User: A glutamate in one of the target's loops meets both the framework and CDR3 of this nanobody. The target is a DUF4258 domain-containing protein from Cyanophyceae.

Target sequence: MNTHKQIQQIAATDELLDQAITLTPIRKPKDLNHLQRRQQQRAISNDMIRVAIAYGQQRSDRHGAIIYTLSDRQLKTSPYAKFTDTLRGLQVICLQDFQNLQILTTYWNFDSKRKARK

Starting nanobody: EVQLQASGGGFVQPGGSLRLSCAASGADFNLPAMGWFRQAPGKEREFVSAINLRIFTKHYYADSVKGRFTISRDNSKNTVYLQMNSLRAEDTATYYCAWLYLLRGEPKAPYWGQGTQVTVSS

How do we judge changes to it?

Advisor: Every structure and binding effect here comes from prediction, with no laboratory test behind it. Each trial is compared with the reference, the best design so far. Numbering runs sequentially along each chain, without an antibody scheme, making that glutamate E15.

User: The binder's K58, in CDR2, has no steady contact. Can K58R be regarded as beneficial?

Advisor: No, it is predicted to be inconsequential. Arginine keeps the positive charge and only grazes the target's D18.

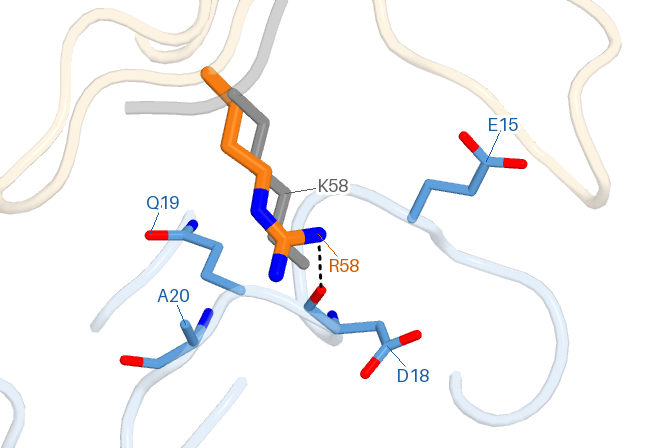
K58R near the target's E15 and D18, with the old side chain gray, the new one orange and target residues blue. Only one of the repeated predictions is pictured each time, with dashes for its possible hydrogen bonds; a bond that most other predictions lack is treated as absent in the text.

User: The binder's N30, in CDR1, touches the target's Q57 and Q58. In CDR3, W99 meets target T77, and L102 pairs backbones with target E15. Should I worry about N30H, W99H and L102H together?

Advisor: Yes, binding is predicted to worsen greatly. No reliable pose emerges, and no single histidine can be blamed.

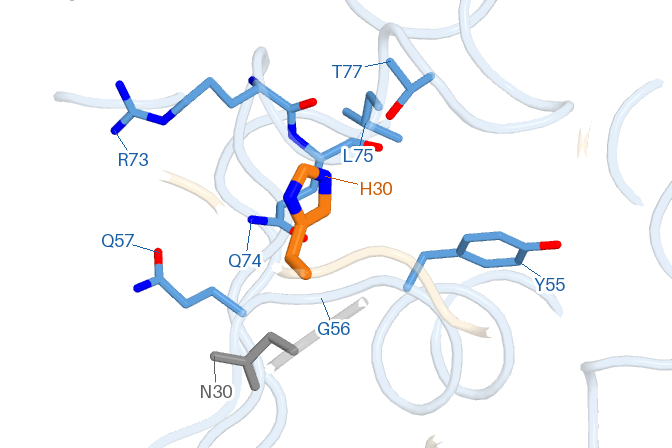
N30H, overlaid on the earlier pose, near the target's Y55 and Q57.

User: In CDR2, R54 hydrogen-bonds to the target backbone at I53, A54 and G56, while F56 lies against target D18, I21, Q99 and L101. If I drop the variant with R54S, F56H and W99V, do I miss a better binder?

Advisor: No, predicted binding declines steeply, and the placement becomes uncertain. Shrinking three contacting side chains may remove too much interface.

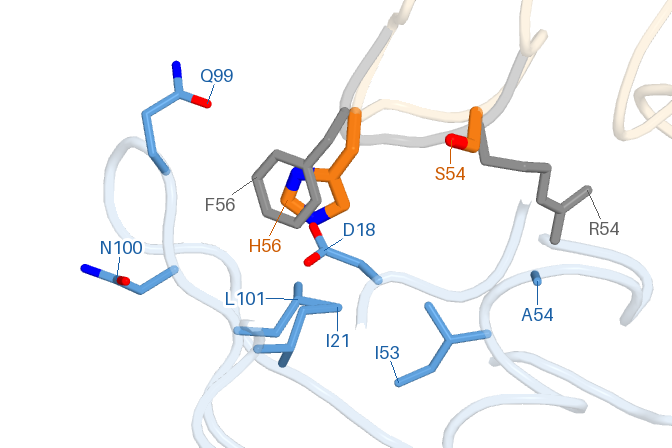
R54S and F56H, overlaid on the earlier pose, near the target's D18, I21 and A54.

User: The binder's Y111, in CDR3, has no steady target contact. Does Y111D reduce affinity?

Advisor: Yes, predicted affinity falls sharply, with no dependable pose. The contacts don't explain this; perhaps the ring supports CDR3's shape.

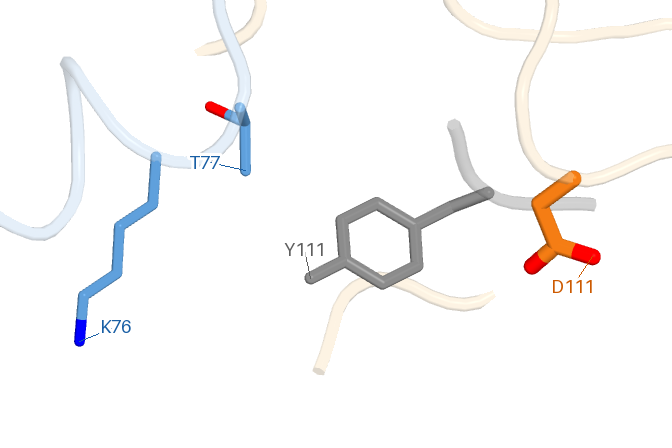
Y111D near the target's K76 and T77.

User: CDR3's Y101 rests against the target's Y55, S78 and P79. Does Y101L hold on as well?

Advisor: No, it is predicted to hold far less well and finds no convincing placement. Leucine is hydrophobic, but probably cannot replace a broad ring between the target's tyrosine and proline.

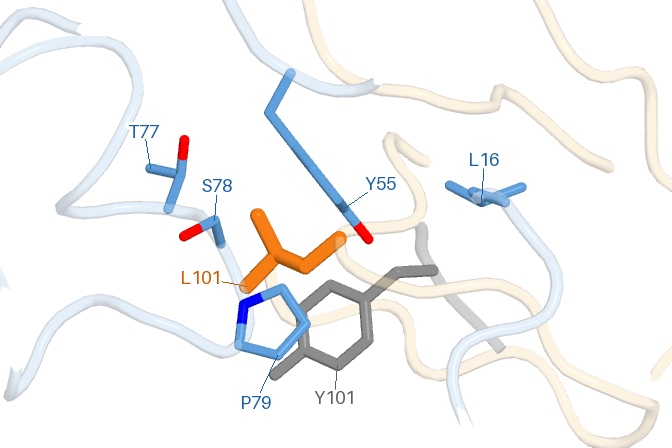
Y101L, overlaid on the earlier pose, near the target's Y55, S78 and P79.

User: The binder's L102 lies along target E15, and L103 touches target D14 and P79. Are L102I and L103V together beneficial?

Advisor: Yes, they are predicted to help, and both enter the reference. I102 keeps the backbone pairing, V103 also reaches target I10, and framework Y60 now leans on E15, though binder R54 and G105 each lose a hydrogen bond. Beta-branched residues favor an extended backbone, which may suit this pairing, but neither substitution is isolated.

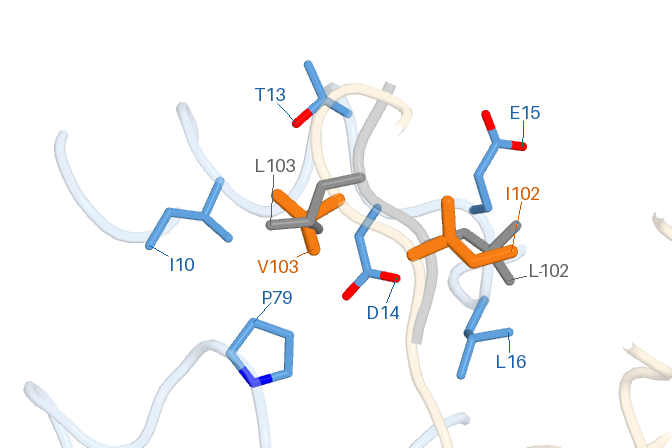
L102I and L103V beside the target's I10, D14, E15 and P79.

User: Now V103 touches target I10, D14 and P79. Also in CDR3, K108 has no steady contact and P110 touches target T77. Should I fear V103I, K108E and P110A together?

Advisor: Yes, binding is predicted to worsen. I103 loses I10, A110 only brushes T77, and E108 finds no partner. A poorer fit at binder position 103 or the charge reversal could be responsible.

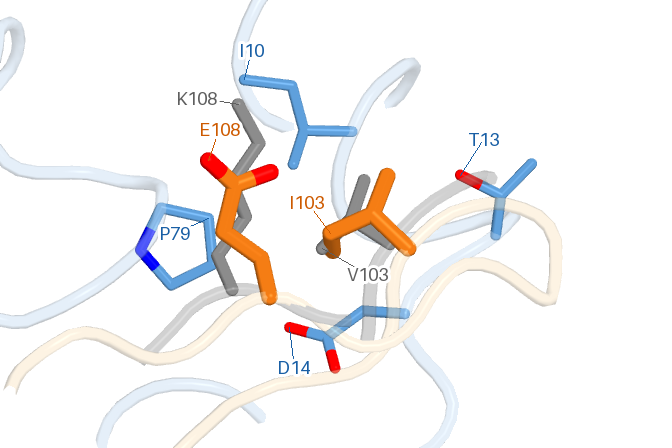
V103I and K108E, with the target's I10, D14 and P79.

User: The binder's W99, Y101 and I102 contact the target's T77, Y55 and E15, respectively. Would discarding the combination W99H, Y101K and I102S cost me a better binder?

Advisor: No, predicted binding drops heavily, leaving no trustworthy pose. Making all three more polar probably strips away nonpolar contact.

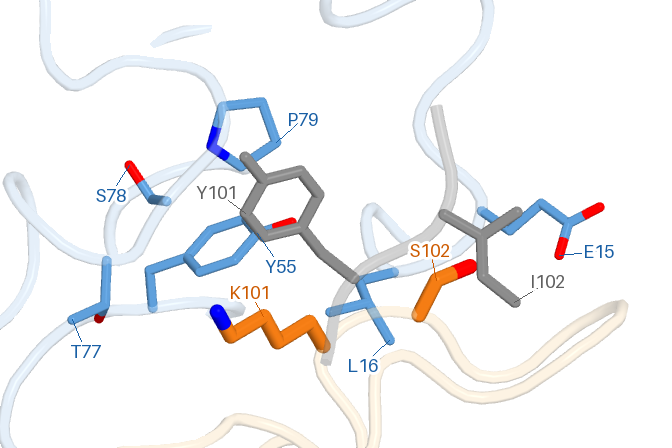
Y101K and I102S near the target's E15, Y55 and P79.

User: The binder's I55, in CDR2, touches target L101. Does I55Y reduce affinity?

Advisor: No, predicted affinity increases, and the substitution joins the reference. The tyrosine hydrogen-bonds to target D18 and also contacts I53, Q96, Q99 and L101. A large ring with a polar tip seems suited to this mixed polar and nonpolar patch.

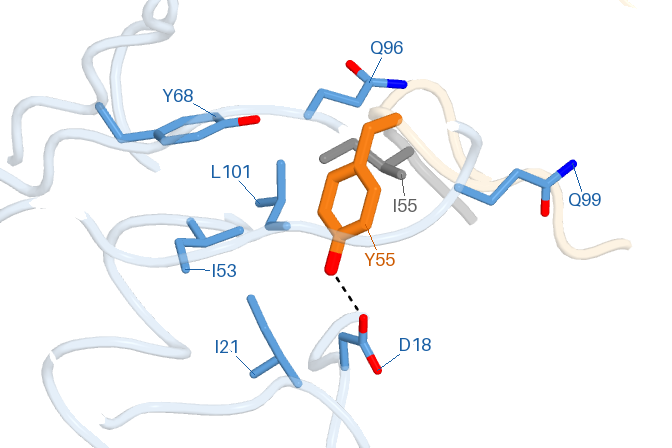
I55Y among the target's D18, I53, Q96, Q99 and L101.

User: With binder Y55 bonded to target D18 and binder Y101 against target P79, does a variant with Y55I and Y101H hold on as well?

Advisor: No, its predicted grip is far weaker and its pose unresolved. It undoes the previous gain, and histidine may also be too small or polar for its spot.

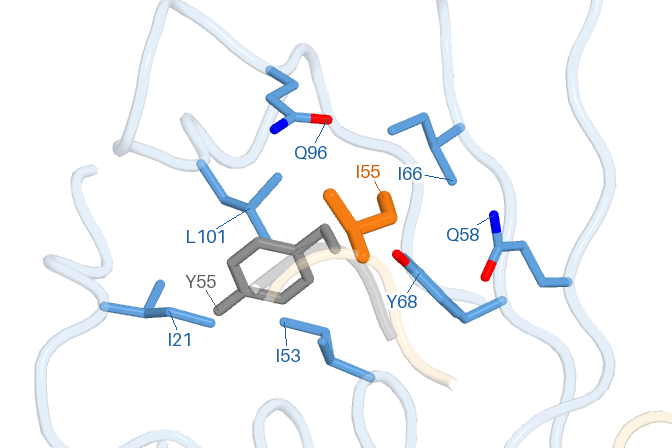
Y55I near the target's I53, Q96 and L101.

User: The binder's P110 touches target T77. Is P110A beneficial alone?

Advisor: No, it makes little predicted difference. Alanine still touches T77. That suggests the earlier loss involving it came from V103I, K108E or the combination.

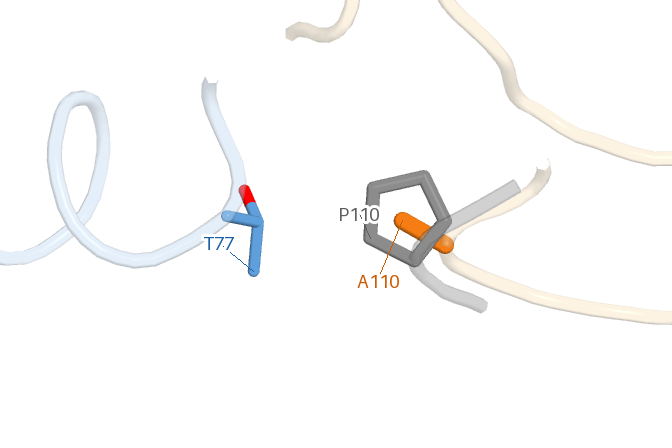
P110A beside the target's T77.

User: CDR3's R104 lies against target T13 and hydrogen-bonds to it through its backbone. Should I worry about R104I?

Advisor: Yes, binding is predicted to suffer badly. The backbone pairing survives, but a further hydrogen bond to T13 disappears, and binder V103 and Y60 lose their packing against target I10 and E15. Isoleucine may shift the loop, so beta branching does not seem to help everywhere.

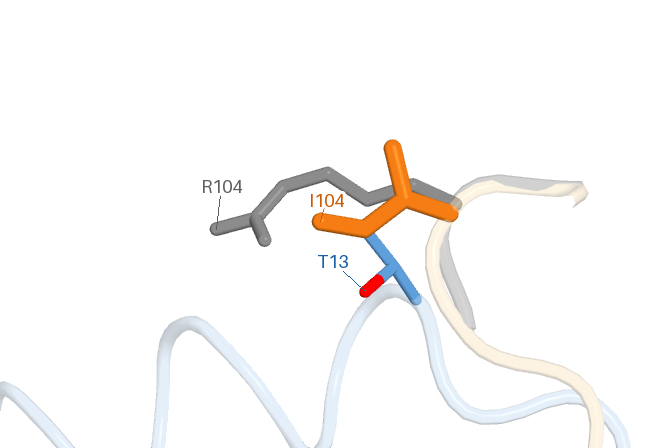
R104I beside the target's T13.

User: The binder's N30 hydrogen-bonds to the backbone of target Q58, R54 to that of A54 and G56, and P110 touches T77. If I skip the variant with N30P, R54K and P110A, do I miss a better binder?

Advisor: Yes, keep it; it is predicted to bind better and becomes the reference. P30 merely skims T77, K54 bonds to and rests against A54, and A110 has no steady contact. Binder L31 and P32 gain contacts with target Y55 and A54, so CDR1 may be better seated. P110A was neutral alone, but the credit cannot be assigned.

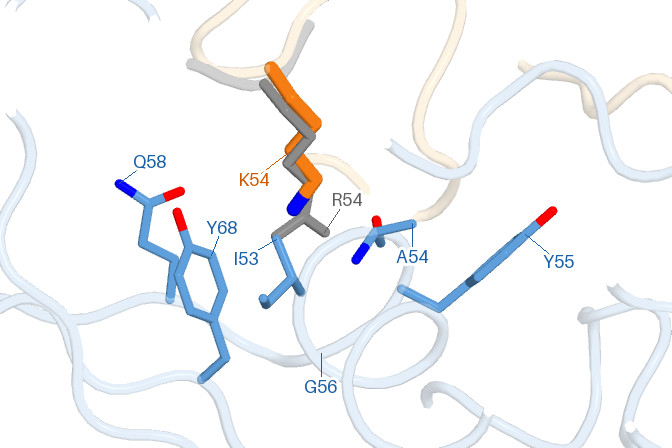
R54K near the target's I53, A54 and G56.

User: Binder K54 now meets target A54, and binder Y55 bonds to target D18. Do K54R and Y55I together reduce affinity?

Advisor: Yes, predicted affinity decreases. R54 bonds to the target backbone at I53 and G56, but I55 touches only target Q96 and L101. Losing the D18 bond and CDR1's recent gains probably outweighs new contacts elsewhere.

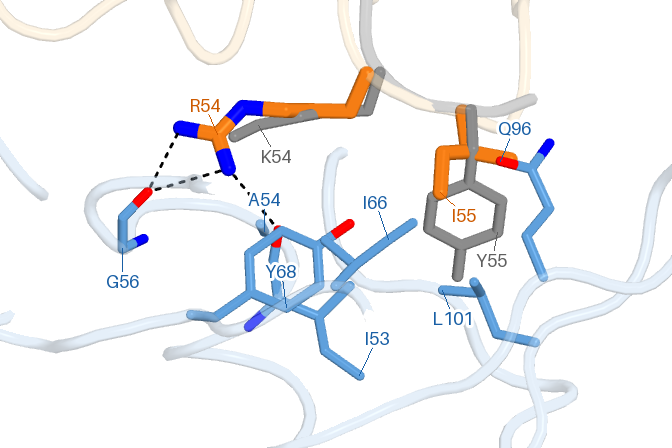
K54R and Y55I near the target's I53, G56, Q96 and L101.

User: The binder's K108 has no steady contact. Does K108R hold on as well?

Advisor: Yes, about as well in the prediction. Arginine keeps the charge and likewise finds no partner.

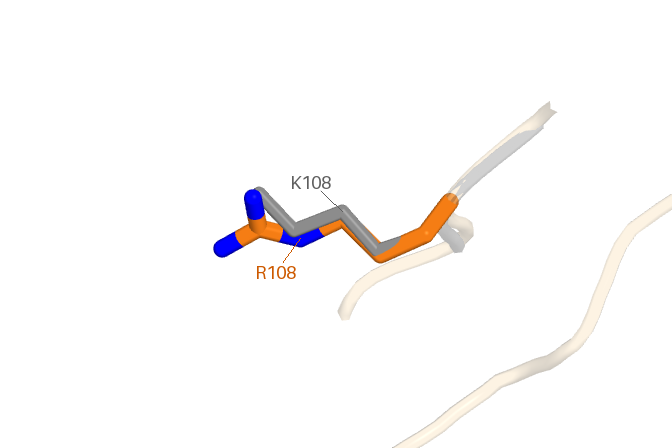
K108R, with no target residue close enough to draw.

User: Binder Y55 bonds to target D18, and binder Y101 rests against the target's Y55, S78 and P79. Are Y55F and Y101M together beneficial?

Advisor: No, they are predicted to be very detrimental. F55 lacks the hydroxyl and loses D18, M101 loses the target's Y55, and binder K58 loses a salt bridge with target E15. Either missing tyrosine could matter.

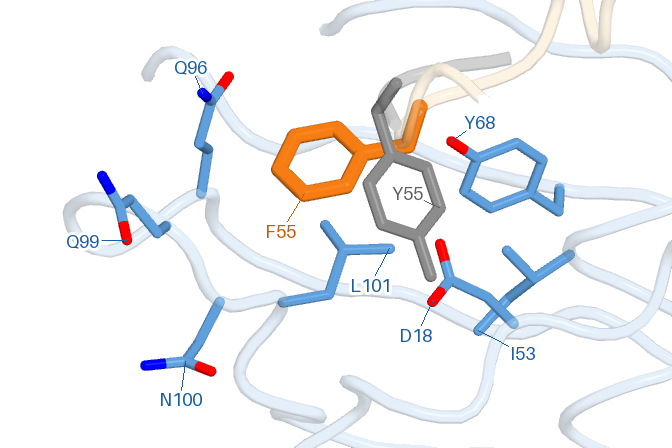
Y55F near the target's D18, Q96, N100 and L101.

User: Which design comes out best, and what does this target want?

Advisor: The best carries N30P, R54K, I55Y, L102I, L103V and P110A. It is predicted to bind far better than the start, with a confidently modelled interface.

Final sequence: EVQLQASGGGFVQPGGSLRLSCAASGADFPLPAMGWFRQAPGKEREFVSAINLKYFTKHYYADSVKGRFTISRDNSKNTVYLQMNSLRAEDTATYYCAWLYIVRGEPKAAYWGQGTQVTVSS

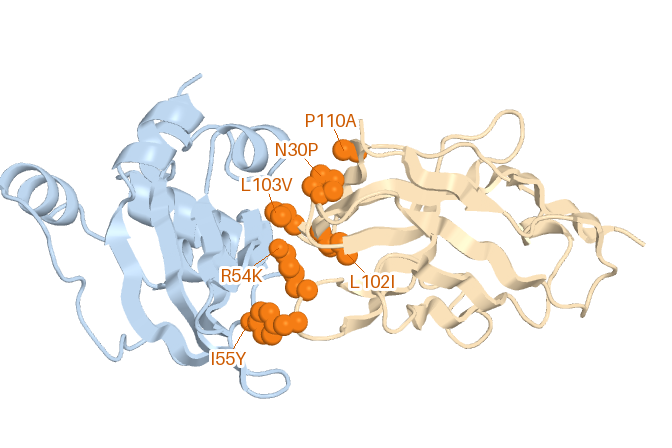
The final complex, target pale blue and binder pale orange, with changed side chains as orange spheres.

The predictions favor two binder tyrosines: Y55, reaching target D18 with its hydroxyl, and Y101, lying against the target's Y55, S78 and P79. They also favor CDR3 pairing backbones with target T13 and E15, using isoleucine at 102, valine at 103 and arginine at 104. Binder K58 and Y60 further engage E15, while P30 and K54, favored as part of a group, accompany closer CDR1 packing at target A54 and Y55.

Binder positions 58 and 108 tolerate lysine or arginine, and 110 tolerates alanine. The predictions argue against replacing either key tyrosine, against isoleucine at 104 and against aspartate at 111. Every variant lacking binder W99 also fares badly, though always alongside other substitutions.